Recognition of a gluconokinase surface by a helical minibinder

A binder for this site on gluconokinase from Ilyonectria must cover exposed hydrophobic side chains while accommodating the acidic and basic groups among them. Burying the former releases ordered water, but burying the latter is costly unless a polar partner takes water's place.

Target sequence: MAMGKQTHVVVICGPAGSGKSTIAKSLASDLAYVYIEGDNYHTQDAVQRMSDGLPLTEAYRWDWLIRLRDTARSALDNNAVGVVLSCSALKRKHRDVIRILALRSPGVFMSFVYLKVSSDALLLRVRTRKGHYMKEDMVDSQLASLEEPDIAEEDVMTVDASDTIVSVCGTVKSEVLGRICLLA

Starting binder, 67 residues: QSEKEETLKALLDAAKNSGMPPSMISIIEEIFANFRRFSSESEDDEDAEEQAEKLFAIMIRFFEDDQ

This is the structural model for those sequences.
């Protein structure tokens, strides 16, 4: 049984339409962790590019990931109990950039929750959501970029996100609490 | 660790000479600096050794080709 206090950073990742923000907010509330919305940390130029339906270039993405990681570090430096972060983090290299936070900060543990939803289910969700513009093009672009985590990424919990949002939130909470206990 | 450090230094130098975006070079520099820090600590700390090994693996993956 673990005796010391440890700090956890949990990243909820996956493509647009997977439910990242809703699930991350729910988890952060349940754990009393600081919630960081990854999309709030894009540069102004990157936001304009995405609003035009274009994918981010690698340069914009690296800037974004650094900002996001540094924001998470700032929260921990300000005595946050833990952090839940929503971030698509579609490629392994993107997840690796975020992992550096834990690797350089003693007592900080990193976990990823990858929300797995079939491409058909993502497209259906995008088509049926009110107010969305060019969301199908965004889904296709993100799926083309996706390097789905596998067993080699030992800090990733893959969660089937095809069920209702309430059910998925419950599953994510259970998986994350189990991993926190195992790491403690 | 000495051989791993030399490998990472060579990769960092290659990245700086290749015209990589400054943000990517910044990430690679951070990986290298932290690898050196944890390597210096690893003689007395098994957690530091594990962190150094993870940083080495991350750096190597940054230079692996995707399809």
């Amino acid at each position: 049984m673990a005796m010391g206090k440890q700090t956890h950073v949990v990243v909820i990742c996956g493509p647009a339409g997977s439910g990242k923000s809703t699930i991350a907010k729910s988890l952060a509330s349940d754990l009393a962790y600081v919630y960081i919305e990854g999309d709030n940390y894009h540069t102004q130029d990157a936001v304009q590019r995405m609003s035009d339906g274009l994918p981010l270039t690698e340069a914009y993405r690296w800037d974004w990931l650094i900002r996001l990681r540094d924001t998470a570090r700032s929260a921990l430096d300000n005595n946050a109990v833990g952090v839940v972060l929503s971030c698509s983090a579609l490629k392994r290299k993107h997840r690796d950039v975020i992992r550096i936070l834990a690797l350089r900060s003693p007592g900080v543990f990193m976990s990823f929750v990858y929300l797995k939803v079939s491409s058909d289910a993502l497209l259906l969700r995008v088509r049926t959501r009110k107010g969305h513009y060019m969301k199908e093009d965004m889904v296709d672009s993100q799926l083309a970029s996706l390097e789905e985590p596998d067993i080699a990424e030992e800090d990733v919990m893959t969660v089937d996100a095809s069920d209702t949002i309430v059910s998925v939130c419950g599953t994510v909470k259970s998986e994350v609490l189990g991993r926190i206990c195992l790491l403690a | 660790q000495s051989e791993k450090e030399e490998t990472l230094k060579a990769l960092l130098d290659a990245a700086k000479n290749s015209g990589m975006p400054p943000s990517m070079i910044s990430i690679i520099e951070e990986i290298f600096a932290n690898f050196r820090r944890f390597s210096s600590e690893s003689e007395d700390d098994e957690d530091a050794e594990e962190q150094a090994e993870k940083l080495f693996a991350i750096m190597i993956r940054f230079f692996e080709d995707d399809q």

The structures and binding changes described here are a computational model's predictions, not observations. Each round alters the baseline, the best design so far. Substituted residues always belong to the binder, and the residues they contact to the target.

1. Isoleucine 31, which rests against the target's Ile100 from the binder's second helix, is changed to tyrosine. The substitution is predicted to reduce affinity sharply, and no reliable bound arrangement emerges. The larger ring may not be accommodated in these surroundings, and the starting design remains the baseline.

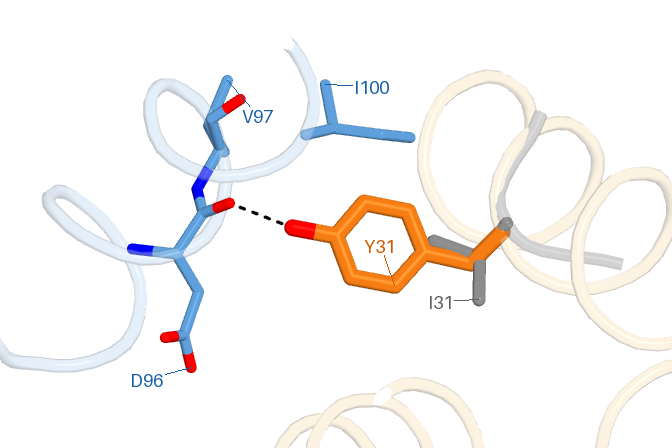
Isoleucine 31 to tyrosine beside target Asp96, Val97 and Ile100, with the old side chain gray, the new one orange and target residues blue. Throughout, dashed lines are the polar contacts of just the one model drawn; the discussion ignores those that don't recur across predictions.

2. Serine 23, hydrogen-bonded to the target's Asp63, is changed to glycine. The predicted consequence is strengthened binding. Gly23 only grazes Asp63 and Ile66, but the binder's Pro21 now settles against target Ala59. Removing the side chain probably permits a closer approach that is worth more than the hydrogen bond. Gly23 enters the baseline.

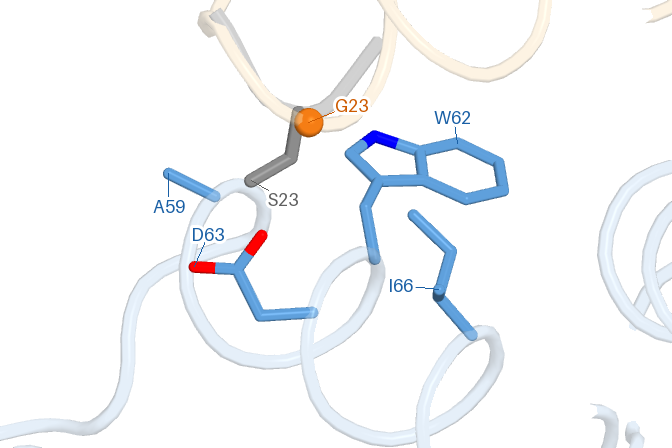
Serine 23 to glycine, with target Ala59, Trp62, Asp63 and Ile66.

3. Three substitutions fall in the third helix: lysine 54 to histidine, isoleucine 58 to proline and arginine 61 to aspartate. Lys54 lies against target Leu103, Ile58 against Asp96 and Leu103, and Arg61 against Arg92 while pairing with Asp96. The binder's modelled hold loosens greatly, leaving no dependable placement. Proline may disrupt the helix and aspartate repel Asp96, though their effects cannot be separated. None is kept.

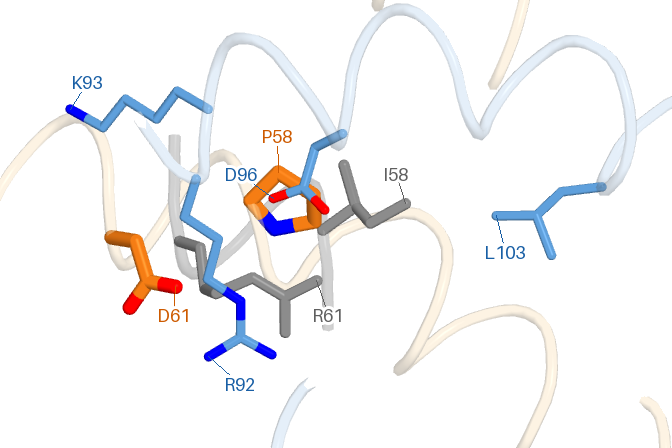
Isoleucine 58 to proline and arginine 61 to aspartate, overlaid on the earlier pose, with target Arg92, Lys93, Asp96 and Leu103.

4. This round changes isoleucine 31 to tyrosine, asparagine 34 to leucine and isoleucine 58 to arginine. Ile31 contacts target Ile100, Asn34 brushes Arg104, and Ile58 meets Asp96 and Leu103. Together they make predicted binding stronger, and all are carried forward. Tyr31 hydrogen-bonds to the backbone of Asp96 and lies against Asp96, Ile100 and Leu103. Leu34 covers Leu103 and Arg104, and Arg58 forms a salt bridge with Asp96, albeit near Arg99. These matches apparently outweigh contacts lost by the binder's Glu30, Phe38 and Gln51. The same tyrosine fares poorly in round 1, so its value seems to depend on the residues around it.

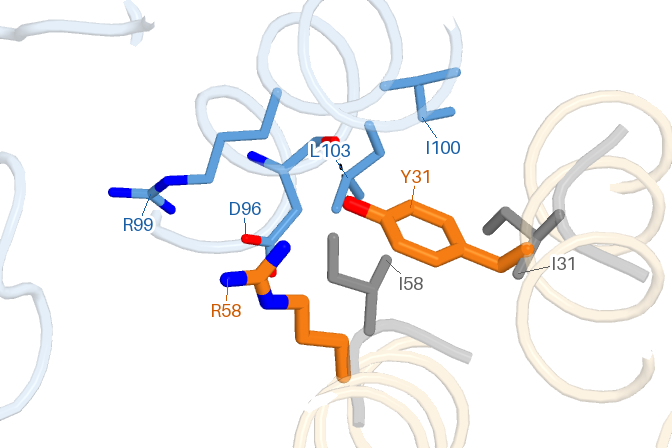
Isoleucine 58 to arginine and isoleucine 31 to tyrosine, with target Asp96, Arg99, Ile100 and Leu103.

5. The substitutions are glutamate 30 to aspartate, leucine 55 to phenylalanine and phenylalanine 62 to histidine. Glu30 bridges target Arg69 and Arg104 and touches Ile100, Leu55 skims Leu103, and Phe62 sits against Trp62, Lys93 and Asp96. For computed binding, the set is highly detrimental and is dropped. No credible complex remains to inspect, but the shorter aspartate might fail to reach both arginines.

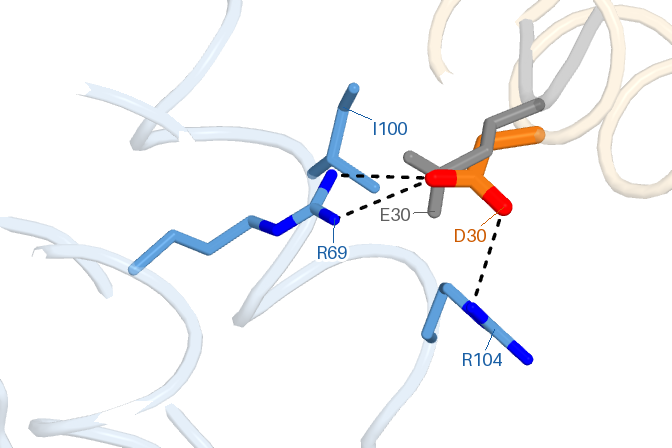
Glutamate 30 to aspartate, with target Arg69, Ile100 and Arg104.

6. Next come leucine 55 to phenylalanine, arginine 58 to lysine and aspartate 66 to glutamate. Leu55 lightly touches target Leu103, Arg58 pairs with Asp96, and Asp66 pairs with Lys93 near Glu147. The substitutions greatly reduce predicted affinity and are discarded. Both salt bridges survive and Phe55 leans on Leu103, but the binder's Tyr31 loses its hydrogen bond and its packing against Asp96 and Leu103. Displacement of this tyrosine is a plausible cause.

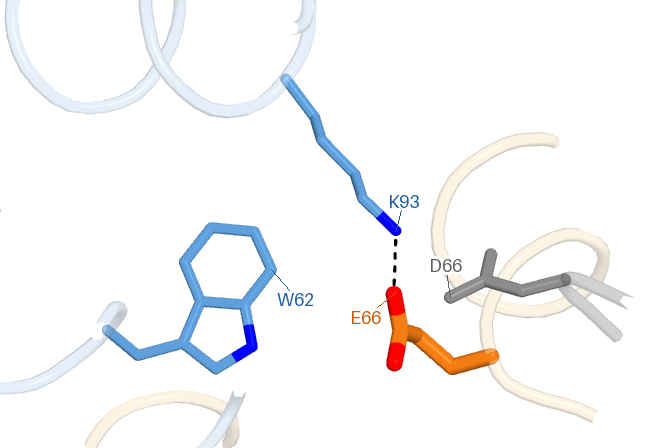
Aspartate 66 to glutamate, with the old binder overlaid on the new pose, beside target Trp62 and Lys93.

7. The round combines leucine 55 to tyrosine, phenylalanine 62 to tryptophan and aspartate 66 to threonine. Leu55 is at the edge of target Leu103, Phe62 contacts Trp62, Lys93 and Asp96, and Asp66 pairs with Lys93. The expected consequence is much weakened binding, without a well-defined complex. Two larger rings may crowd the interface, while threonine cannot form a salt bridge. The baseline stands.

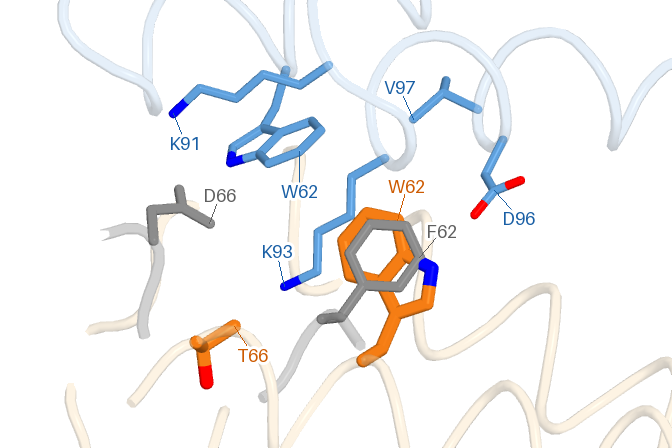
Phenylalanine 62 to tryptophan and aspartate 66 to threonine, with target Trp62, Lys91, Lys93, Asp96 and Val97.

8. Arginine 61, which lies against the target's like-charged Arg92, is changed to glutamate. The binder's predicted hold loosens, so arginine stays. Glu61 gains a salt bridge with Arg92 and a backbone hydrogen bond to Lys93, and the binder's Asp65 pairs with Lys93. However, its Tyr31 loses packing against Asp96 and Leu103, and its Arg58 now approaches Arg92. The local charge match seems to cost a better fit elsewhere.

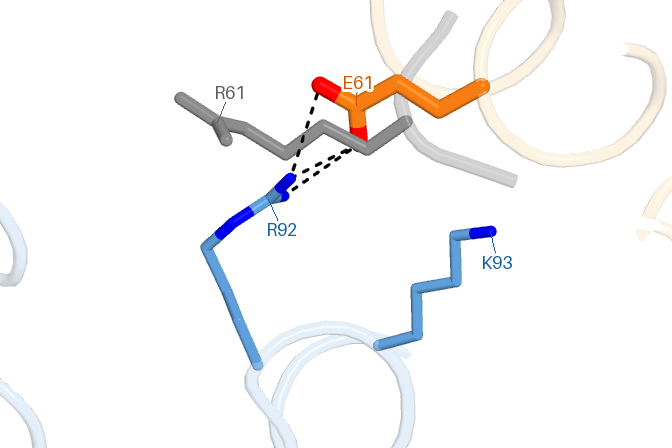
Arginine 61 to glutamate, with target Arg92 and Lys93.

9. The changes are tyrosine 31 to arginine, arginine 58 to aspartate and phenylalanine 62 to isoleucine. All three original residues contact target Asp96, with Tyr31 also reaching Ile100 and Leu103, and Phe62 reaching Trp62 and Lys93. The combination makes modelled binding far weaker and is set aside. No convincing arrangement is found, perhaps because two rings are lost and an acid now faces Asp96.

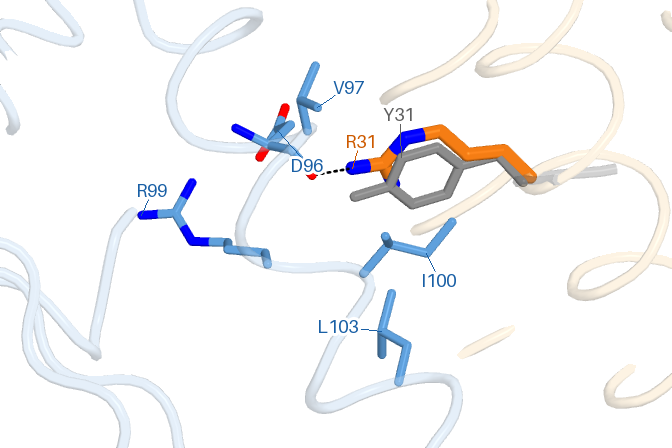
Tyrosine 31 to arginine, with target Asp96, Val97, Arg99, Ile100 and Leu103.

10. This variant has glycine 23 to glutamate, glutamate 30 to isoleucine and glutamate 64 to tyrosine. Gly23 grazes target Trp62, Asp63 and Ile66, Glu30 bridges Arg69 and Arg104, and Glu64 has a backbone hydrogen bond with Lys93. For predicted binding, the set is severely detrimental, and the binder's position becomes uncertain. Adding an acid near Asp63 and removing the arginines' partner could both contribute. The baseline is unchanged.

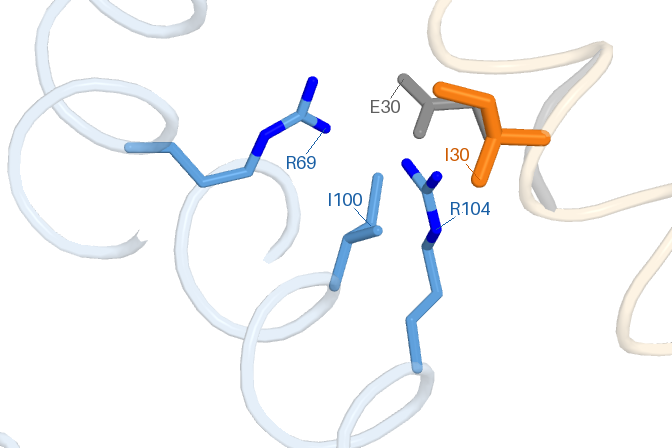
Glutamate 30 to isoleucine, overlaid on the earlier pose, with target Arg69, Ile100 and Arg104.

11. The substitutions are methionine 24 to arginine, phenylalanine 62 to histidine and aspartate 66 to glutamate. Met24 rests on target Trp62, Phe62 on Trp62, Lys93 and Asp96, and Asp66 pairs with Lys93. The set is roughly neutral with respect to predicted affinity and is not adopted. Arg24 keeps the Trp62 contact, close to Lys93. His62 gives up Trp62 but hydrogen-bonds to Asp96, Glu66 has no lasting partner, and the binder's Ile27 reaches Ile100. Gains and losses may cancel, and His62 alone seems unlikely to explain round 5.

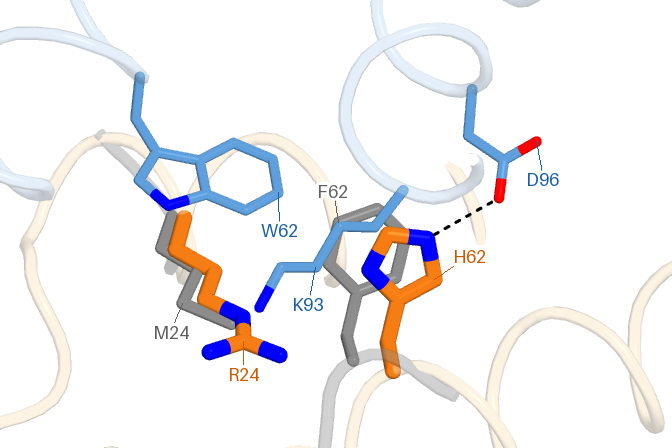
Phenylalanine 62 to histidine and methionine 24 to arginine, with target Trp62, Lys93 and Asp96.

12. Glycine 23, in light contact with target Trp62, Asp63 and Ile66, is changed to tyrosine. The computed consequence is greatly weakened binding, with no trustworthy placement. Together with round 2, this suggests that the helices approach too closely here to admit a large side chain. Glycine is retained.

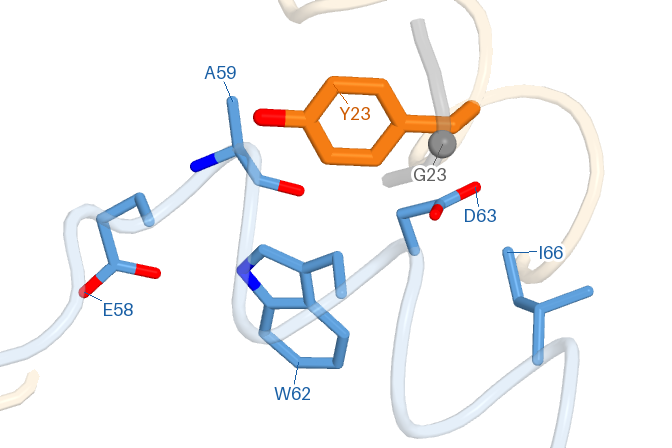
Glycine 23 to tyrosine, with target Glu58, Ala59, Trp62, Asp63 and Ile66.

13. Three loop positions change: proline 21 to tryptophan, glutamate 64 to tryptophan and aspartate 66 to glutamate. Pro21 lies against target Ala59 and Trp62, while Glu64 and Asp66 engage Lys93. The predicted hold loosens markedly, and the baseline stands. Trp21 keeps proline's partners and Glu66 keeps the salt bridge, while Trp64 finds no stable contact. These small differences do not explain so large a loss.

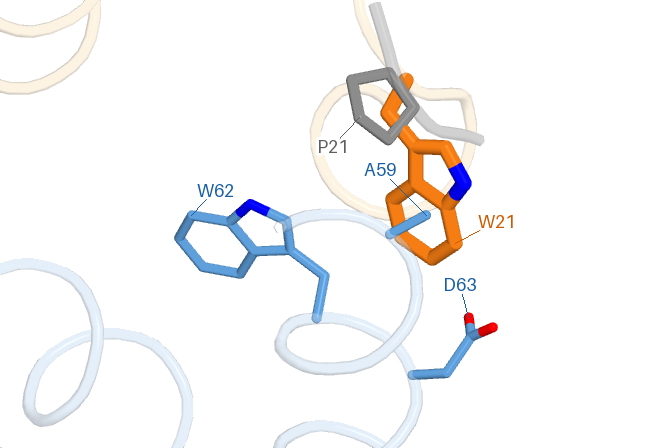
Proline 21 to tryptophan, with target Ala59, Trp62 and Asp63.

14. The round pairs methionine 24 to arginine with glutamine 51 to leucine and aspartate 65 to proline. Met24 contacts target Trp62, Gln51 brushes Leu103, and Asp65 has no consistent partner. The changes make predicted binding stronger and all enter the baseline. Arg24 lies on Trp62 despite nearby Lys93, Leu51 still only brushes Leu103, and Pro65 skims Lys93. Elsewhere, the binder's Arg61 regains its salt bridge with Asp96 and its Phe62 reaches Val97. Proline might steady the tail and help seat the third helix, but no single substitution can be credited.

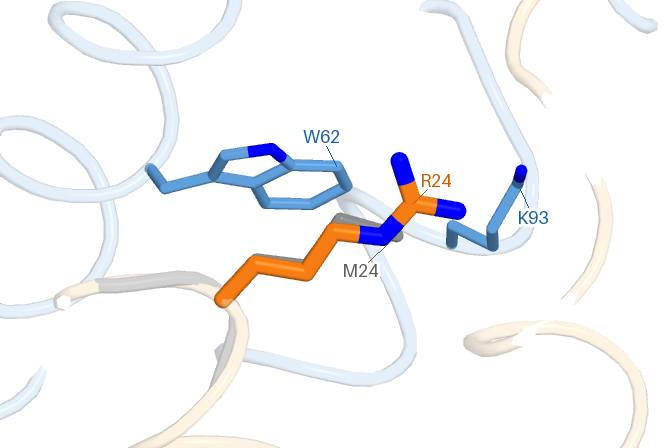
Methionine 24 to arginine, with target Trp62 and Lys93.

15. The changes are glycine 23 to methionine, arginine 24 to serine and tyrosine 31 to tryptophan. Gly23 lies near target Trp62, Asp63 and Ile66, Arg24 rests on Trp62, and Tyr31 contacts Asp96, Ile100 and Leu103. For modelled binding, the trio is strongly detrimental and is dropped. No reliable complex forms. Bulk at position 23 is again suspect, as is the loss of tyrosine's hydroxyl.

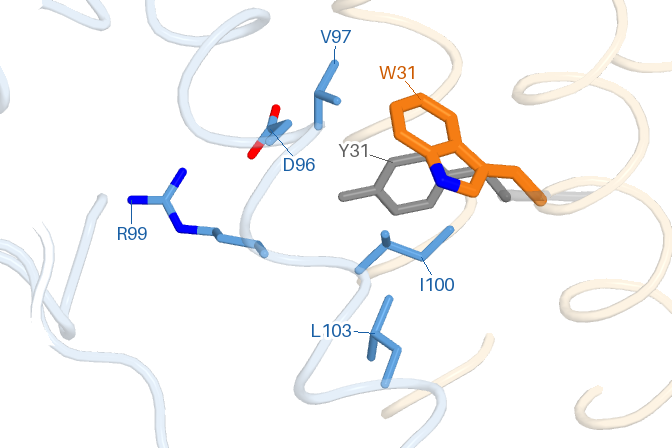
Tyrosine 31 to tryptophan, with target Asp96, Val97, Arg99, Ile100 and Leu103.

16. This variant carries leucine 34 to tyrosine, arginine 61 to threonine and phenylalanine 62 to valine. Leu34 covers target Leu103 and Arg104, Arg61 meets Arg92 and Asp96, and Phe62 spans Trp62, Lys93, Asp96 and Val97. The substitutions substantially reduce predicted affinity and are not kept. Tyr34 retains both partners, but Thr61 and Val62 hardly reach the target, and the binder's Glu30 loses its salt bridge with Arg104. The shorter side chains probably leave the interface underfilled.

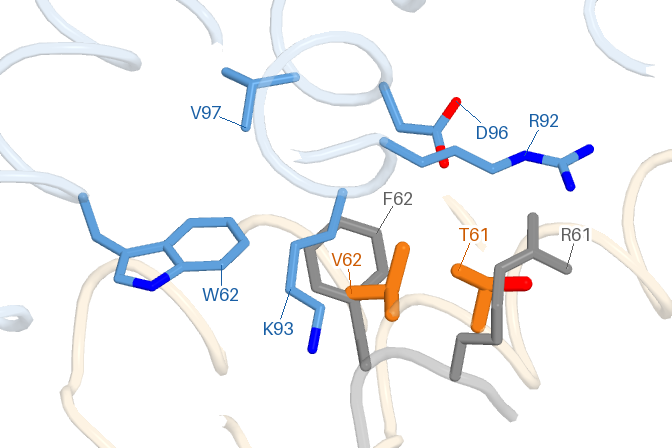
Phenylalanine 62 to valine and arginine 61 to threonine, with target Trp62, Arg92, Lys93, Asp96 and Val97.

17. The substitutions are arginine 24 to lysine, phenylalanine 62 to asparagine and glutamate 64 to glutamine. Arg24 contacts target Trp62, Phe62 spans Trp62, Lys93, Asp96 and Val97, and Glu64 grazes Lys93. The predicted consequence is much weakened binding, so the baseline holds. Lys24 keeps arginine's contacts and Gln64 has none that persist. Asn62 touches Lys93 and hydrogen-bonds to Asp96, as histidine does in round 11, but abandons Trp62 and Val97, and the binder's Arg61 loses its salt bridge. A hydrogen bond may not make up for the missing ring.

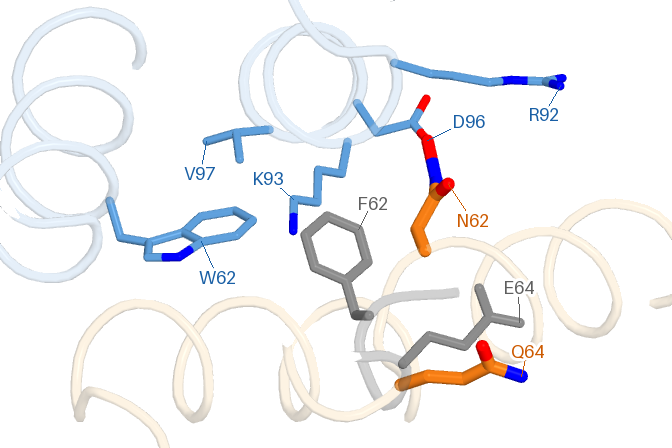
Phenylalanine 62 to asparagine and glutamate 64 to glutamine, with target Trp62, Arg92, Lys93, Asp96 and Val97.

The best design overall is that of round 14, which has a confidently modelled interface and far stronger predicted binding than the start. Its new residues are Gly23, Arg24, Tyr31, Leu34, Leu51, Arg58 and Pro65.

Final binder: QSEKEETLKALLDAAKNSGMPPGRISIIEEYFALFRRFSSESEDDEDAEELAEKLFARMIRFFEPDQ

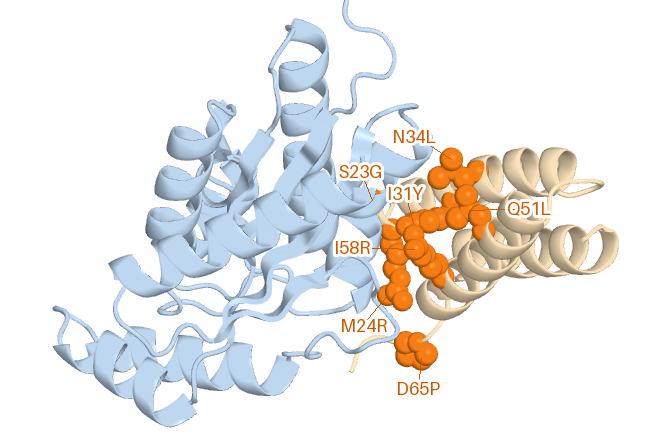
The final complex, with the target pale blue, the binder pale orange and side chains that differ from the start as orange spheres.

The predictions favor a binder that covers this target's hydrophobic patches with two helices. At one end, glycine at position 23 appears to allow close approach, with Pro21 on target Ala59, a long side chain at 24 on Trp62, and Ile27 against Trp62, Ile66 and Val97. Tyrosine at 31, in the company of Gly23, Leu34 and Arg58, covers target Ile100 and Leu103 and bonds to the Asp96 backbone. Leucines at 34 and 55 also meet Leu103. Position 62 favors a ring of moderate size: phenylalanine, with histidine tolerated in one combination.

Around this core, the favored design sets Glu30 against target Arg69 and Arg104, arginines at 58 and 61 against Asp96, Lys54 against Glu154, and Asp66 against Lys93. The predictions disfavor bulk at 23 and reversing the charge at 61, even to gain a salt bridge. Less certainly, because these changes come in groups, they disfavor aromatic residues at 55, small side chains at 62, replacing Glu30, and any change that unseats Tyr31.